Side chain changes in a minibinder against M1-340

The target is M1-340, a protein from Bacillales, or possibly one domain of it: MDYELFLLSNVGINSLGEMMERFTTEYANKKASLSCNDEEIVIGSELFSLALEIEDISDIAFVRNHYNLDVNVCIRIQLFGNTFHQGLELLFKIMGRLIRHIDGNLLFLEDGSAQLLRIEDGQLIVNNTLDQYQTKYLTTSLLSLLDRPYIEKELSN

The starting design is a 68-residue minibinder: SREAALEAASAAQQAYLEMLRANGKSEDIYDALFYDEGYDIEADPEEFQSYARVYRQIYKAKLKPLRQ

This is the structural model for those sequences.
């Protein structure tokens, strides 16, 4: 399953990558793999991969224009299907810790178009018009891993 | 459109598979990308870099029809 995490971050991309590698290693209780080049920083684990985009800012521009949200980081996420629920829990723990450190805007997209949740003006908003598959996994239990109060609103594609 | 995005991703996926077979290369990365099998992070670092490169290419091909 493919996701994107967009952030408004005041830390540089290398520091962010280092932070996310540490969180992945900590919560997976196993050293994450790391690949760095001029195009991206990729953090790999048994449960997912996280790719911080460096070279191509077109998706950031898209989010600013289409979703009307100021962001400056794009992270591509692949959750591996055989461990989907475990990977999703790990990802939400990481996101929860990340939002406490960065304290900026956030957008979490499923499959390139579905807004699952966003942070705007310090307010965590969870989409309340999800489809039947999204509703099955985006549970109150999973959302509680963010350790952040939220409201529910319609978020359009 | 979502249909166009899925077609673009499928075409890129198939082209990658054909390249692997034509060059007699391992299909382990293909299985990880497209059958949702777990990725073994203790595998060869070159294989991890190849995974990252291919995934970026396929994902961007998927997004292009949605975000032009």

The site is a stretch of the target's strands, bordered by loops and helices. It is rich in acidic residues, including Asp2, Glu4, Glu40, Glu53, Asp56, Asp59 and Asp111, with Arg76 among them and Gln78, Phe80 and Asn82 nearby. The binder meets it mainly through helix 3. Each step changes the binder, building on the best design so far. All structures and binding outcomes here are computed predictions, not measurements.

Should p.Glu42Leu with p.Ala52Ile be considered a downgrade from the starting design? No, it is a predicted upgrade, and both changes carry forward. In the binder's loop, Leu42 gives up a salt bridge with target Lys30 but still rests against it. On helix 3, Ala52 has no steady partner, whereas the larger Ile52 reaches target Val42. That added nonpolar contact may explain the gain, though the two changes are not tested separately.

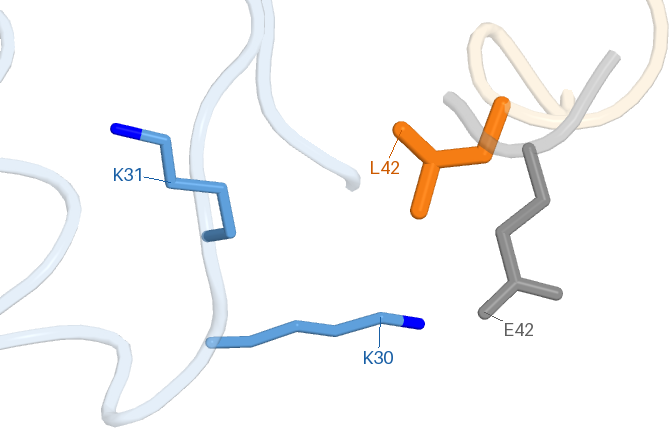
The p.Glu42Leu change beside target Lys30 and Lys31, with the old side chain gray, the new one orange and target residues blue. Throughout, dashed lines are the polar contacts of just the one model drawn; a bond that most other predictions lack is treated as absent in the text.

In terms of binding, is p.Arg56Trp with p.Lys60Arg an improvement or a regression? A predicted regression, so neither stays. On binder helix 3, Arg56 forms salt bridges with target Glu39, Glu40, Glu53 and Glu55. Tryptophan trades these for packing against target Ala51, Arg76, Ile77 and Gln78. Binder Arg60 keeps the lysine's bridge to target Glu53 and exchanges Asp56 for Glu40. The extra packing may not repay the lost charge on so acidic a surface.

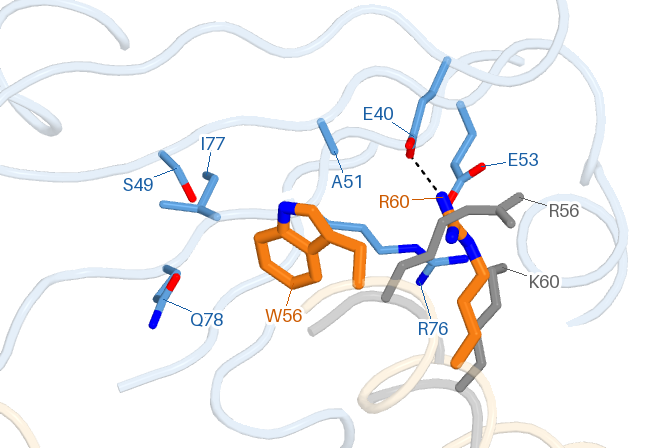
The p.Arg56Trp and p.Lys60Arg changes among target Glu40, Ala51, Glu53, Arg76 and Gln78.

Suppose p.Leu42Tyr and p.Gln49Leu are introduced. What happens to binding? It is predicted to weaken sharply, and the pair is dropped. Beforehand, binder Leu42 lies against target Lys30, and Gln49 on binder helix 3 hydrogen-bonds to target Ser35. A leucine side chain cannot make that bond, and tyrosine adds bulk to the loop. The variant cannot be placed reliably on the target, however, so the cause remains open.

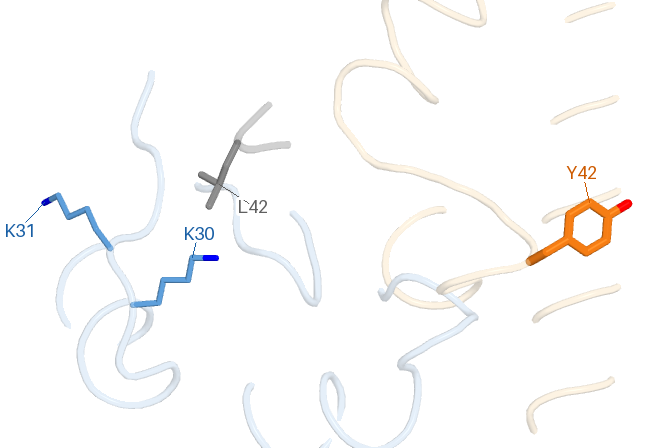
The p.Leu42Tyr change laid onto the earlier design's pose, near target Lys30 and Lys31.

True or false: relative to the best design so far, p.Gly38Phe favors binding. False; it is predicted to disfavor binding, and glycine stays. In the binder's loop, Gly38 only grazes target Asn82. Phenylalanine reaches target Phe80, but binder Ile41 loses target Gly44 and Ser45, and binder Leu42 loses target Lys30. Glycine may allow a loop shape that the bulky ring disturbs.

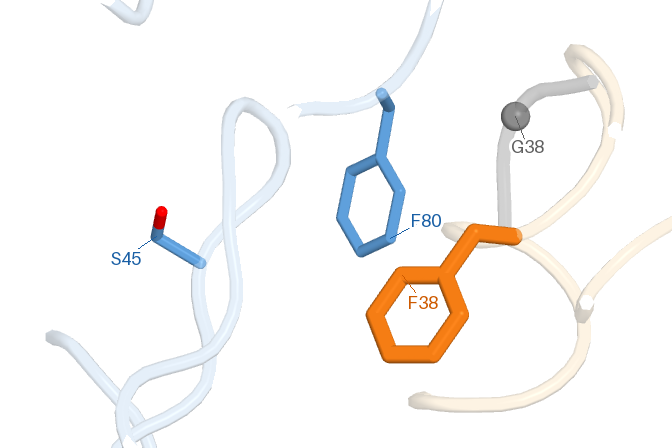
The p.Gly38Phe change near target Ser45 and Phe80, with the old binder laid onto the new pose.

Is complex formation favored or disfavored by p.Arg56Lys with p.Arg67Lys? Strongly disfavored in the prediction, so both arginines remain. Binder Arg56 pairs with a cluster of target glutamates. Farther along helix 3, Arg67 bridges target Glu4 and Asp59, leans on Phe62 and hydrogen-bonds to the Gly112 backbone. Lysine keeps the charge but lacks arginine's broad, flat hydrogen-bonding group, which may matter at either position. The variant yields no dependable binding arrangement to inspect.

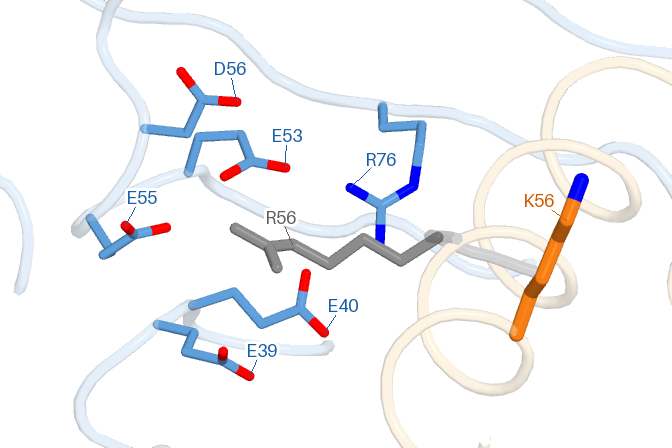
The p.Arg56Lys change laid onto the earlier design's pose, among target Glu39, Glu40, Glu53, Glu55 and Arg76.

Does p.Leu33Ser count as a downgrade from the best design so far? Yes, a predicted downgrade, and it is set aside. Leu33, on binder helix 2, only brushes target Gln78, and serine makes no lasting contact. Yet the binder shifts, bringing its Phe48 and Ile52 onto target Phe80 while its Arg2 loses a salt bridge to target Asp111. The leucine may help support the binder's own shape.

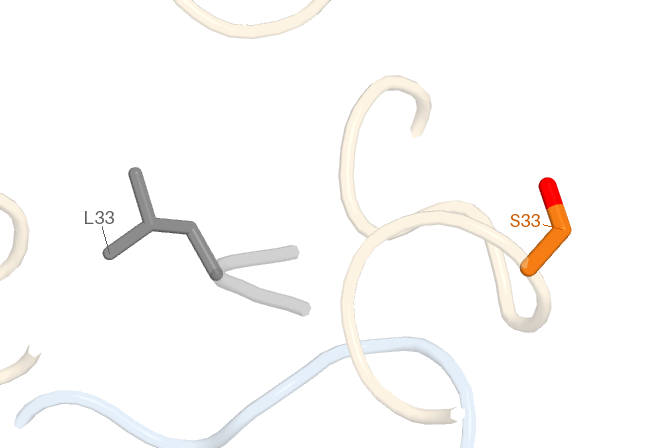
The p.Leu33Ser change, with the old binder laid onto the new pose and no target residue close enough to draw.

For binding, is p.Leu66Pro an improvement or a regression? A large predicted regression, so leucine is retained. Binder Leu66 sits in helix 3 against target Gly112, and the proline variant has no trustworthy placement. Proline lacks the backbone hydrogen that a helix uses for bonding, so it plausibly distorts this turn and the neighboring binder Arg67.

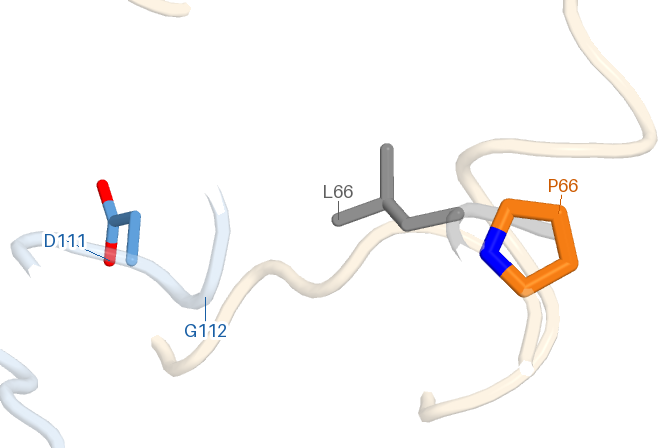
The p.Leu66Pro change beside target Asp111 and Gly112.

Suppose the binder takes on p.Tyr59Lys and p.Leu63Asn. How does binding respond? It is expected to weaken, and neither is kept. On binder helix 3, Tyr59 lies across target Asp2, Glu4 and Arg76 and hydrogen-bonds to Glu4. Lysine instead bridges target Asp2 and Asp111. Binder Leu63 lightly touches target Glu4, Asp59 and Gly112, while asparagine finds no steady partner. The binder also shifts. New salt bridges apparently do not make up for what the pair removes.

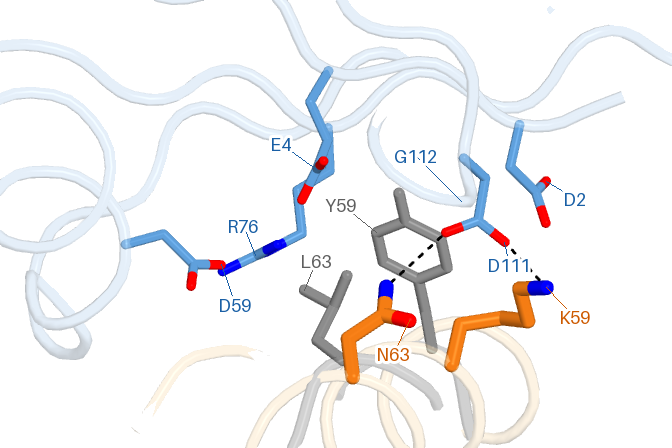
The p.Tyr59Lys and p.Leu63Asn changes near target Asp2, Glu4, Asp59, Arg76 and Asp111.

True or false: p.Ile41Val with p.Lys62His favors binding. False; the pair is computed to disfavor it and is discarded. In the binder's loop, Ile41 touches target Gly44, Ser45 and Phe80, and the shorter valine keeps only Phe80. On binder helix 3, Lys62 bridges target Asp2 and Asp111, while the mostly neutral histidine holds neither. Lost reach, lost charge or both could be responsible.

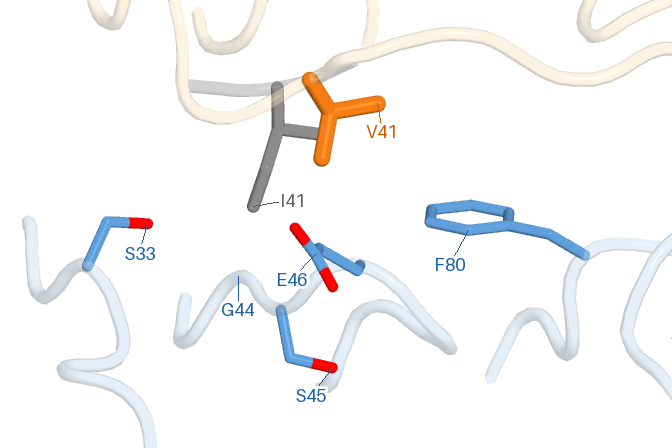
The p.Ile41Val change beside target Gly44, Ser45 and Phe80.

Is complex formation favored or disfavored by p.Ala9Lys? Strongly favored in the prediction, making this the best design so far. Ala9, on binder helix 1, has no steady contact with the target. Lysine reaches target Asp2 and Asp111, forming salt bridges with both and lying along Asp111. The binder settles into a new position, where its Arg2 leaves target Asp111 for Glu110 and Ala114, and some loop contacts are lost. A long, positive side chain seems to fasten helix 1 to this acidic patch.

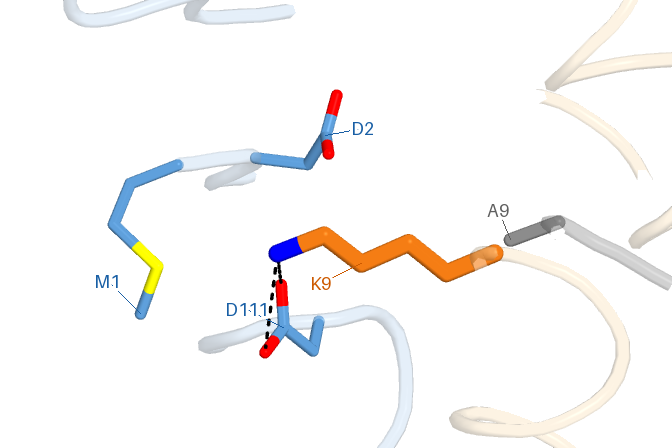
The p.Ala9Lys change near target Met1, Asp2 and Asp111, with the old binder laid onto the new pose.

Should we regard p.Arg56Gln with p.Arg67Trp as a downgrade? Yes, a large predicted downgrade, and the arginines stay. Binder Arg56 now bridges target Glu40, whereas glutamine hydrogen-bonds to target Asp2, Arg76 and Gln78. Binder Trp67 preserves the contact with target Phe62 and the bond to the Gly112 backbone, but loses the salt bridges to Glu4 and Asp59. Both replacements still engage the target, which suggests that the missing positive charge is the problem.

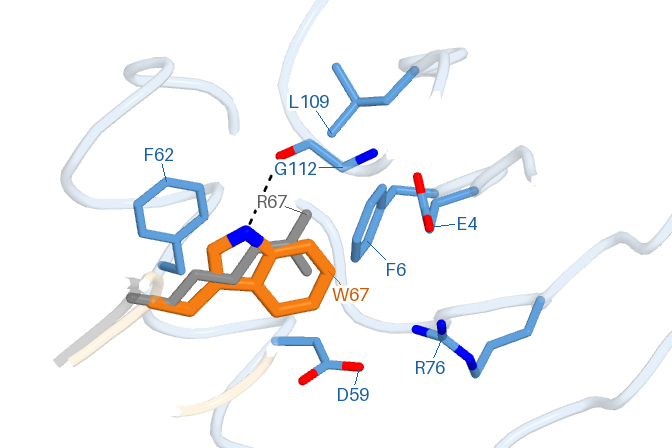
The p.Arg67Trp change among target Glu4, Asp59, Phe62 and Gly112.

Is p.Glu37His with p.Lys60Glu an improvement or a regression in binding? Neither; it is predicted to perform on par and is not adopted. In the binder's loop, Glu37 scarcely meets target Asn82, and histidine has no stable contact. Binder Lys60 bridges target Glu53 and Asp56 but sits near the positive Arg76. Glutamate reverses this, pairing with target Arg76 while facing the two acids. Either charge meets both attraction and repulsion, which may explain the tie.

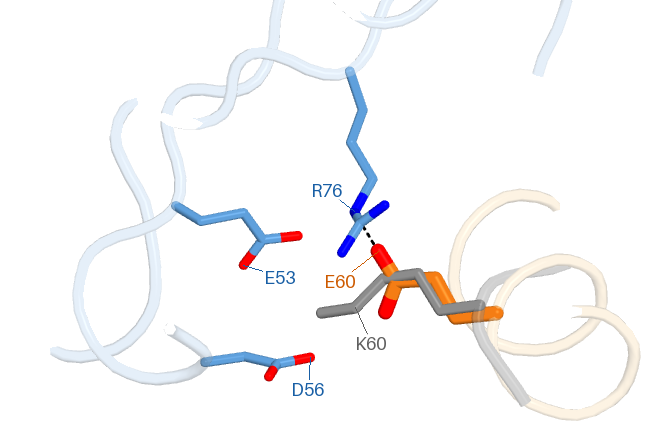
The p.Lys60Glu change beside target Glu53, Asp56 and Arg76.

Suppose p.Leu42Glu and p.Phe48Ile are made together. What becomes of binding? It is predicted to improve, and both carry forward. Binder position 42 returns to glutamate and loses the leucine's contact with target Glu46. On binder helix 3, Ile48 rests on target Phe80 as phenylalanine does, and binder Ile29 and Ala32 now join it there. The smaller side chain may let helix 2 close around the ring, although the effects of the two changes cannot be separated.

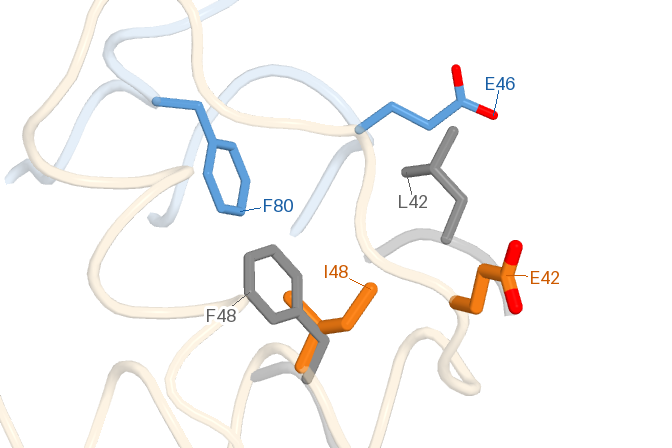
The p.Phe48Ile and p.Leu42Glu changes near target Glu46 and Phe80.

True or false: p.Tyr35Pro favors binding over the best design so far. False; modeled binding is weaker, so tyrosine stays. In the binder's loop, Tyr35 shares a backbone hydrogen bond with target Asn82. Proline touches target Gly81 and Asn82 but loses that bond. Binder Ala32 also loses its backbone bond to target Asn82, and both it and binder Ile29 leave target Phe80. Proline's constrained backbone probably fits this stretch poorly.

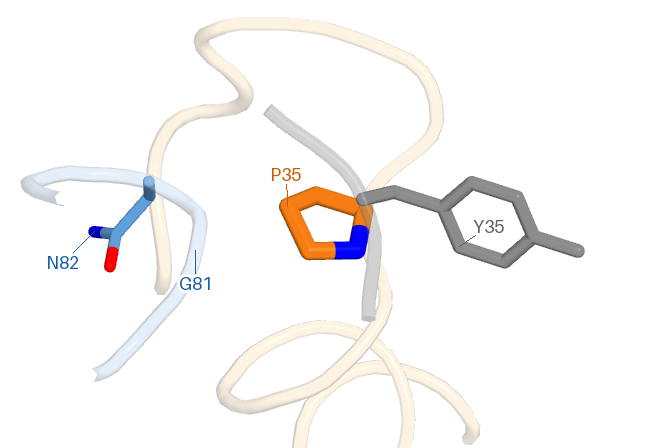
The p.Tyr35Pro change beside target Gly81 and Asn82.

Is complex formation favored or disfavored by p.Arg56Lys alone? Neither; predicted binding is about the same, and arginine is retained. Binder Lys56 keeps the bridge to target Glu40 and the contact with Arg76, but gives up hydrogen bonds to Ser49 and Gln78. Charge seems to matter more here than those bonds. This casts suspicion on p.Arg67Lys in the earlier double lysine step, though the binder's sequence and position have since changed.

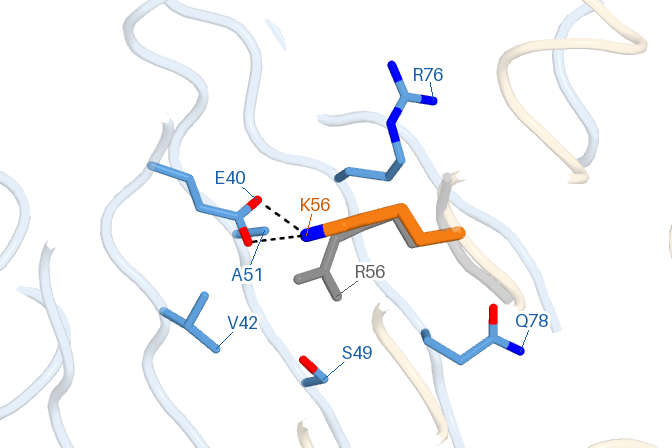
The p.Arg56Lys change among target Glu40, Ser49, Ala51, Arg76 and Gln78.

Is p.Leu6Lys with p.Arg67Tyr a downgrade from the best design so far? Yes, a steep one in the prediction, and both are rejected. On binder helix 1, Leu6 lies against target Asp111, while lysine finds no regular partner despite its charge. Binder Tyr67 still meets target Asp59, Phe62 and the Gly112 backbone, but cannot form salt bridges with Glu4 and Asp59. That loss echoes the tryptophan variant, though the change at binder position 6 may contribute.

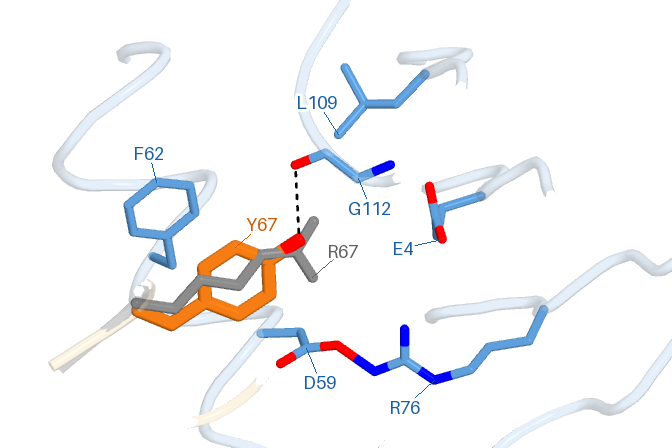
The p.Arg67Tyr change among target Glu4, Asp59, Phe62 and Gly112.

The best design overall carries p.Ala9Lys, p.Phe48Ile and p.Ala52Ile. It has a confidently modeled interface and is predicted to bind far better than the start.

Its sequence is: SREAALEAKSAAQQAYLEMLRANGKSEDIYDALFYDEGYDIEADPEEIQSYIRVYRQIYKAKLKPLRQ

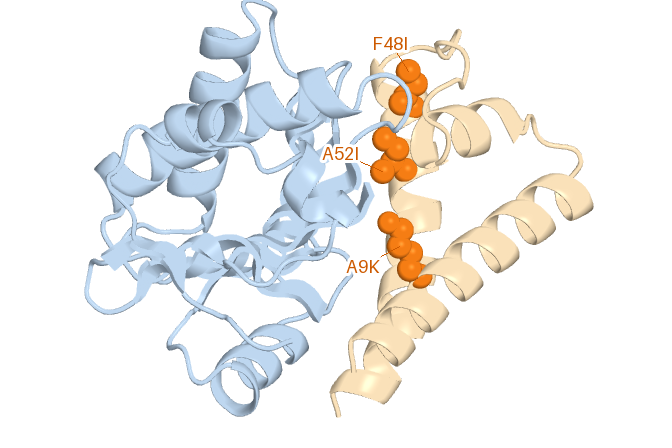
The whole final complex, with the target pale blue, the binder pale orange and side chains that differ from the start as orange spheres.

Against this target, the predictions favor positive side chains placed where they can reach its acids. The clearest case is binder Lys9, facing target Asp2 and Asp111. Binder position 56 accepts arginine or lysine opposite target Glu40. Arginine appears preferred at binder position 67, facing target Glu4, Asp59 and Phe62, although it is only ever replaced alongside another change. Binder position 60, amid mixed charges, seems to tolerate either sign.

The predictions also favor nonpolar side chains around target Phe80, supplied by binder Ile29, Ala32, Leu33, Ile41, Ile48 and Ile52, along with a loop able to hydrogen-bond to target Asn82. Binder Tyr55 and Tyr59 add packing against target Asp2. The changes to avoid in the binder, on these predictions, are proline at 35 or 66, phenylalanine at 38, serine at 33, and combinations that trade the charge at 56 or 67 for an aromatic ring.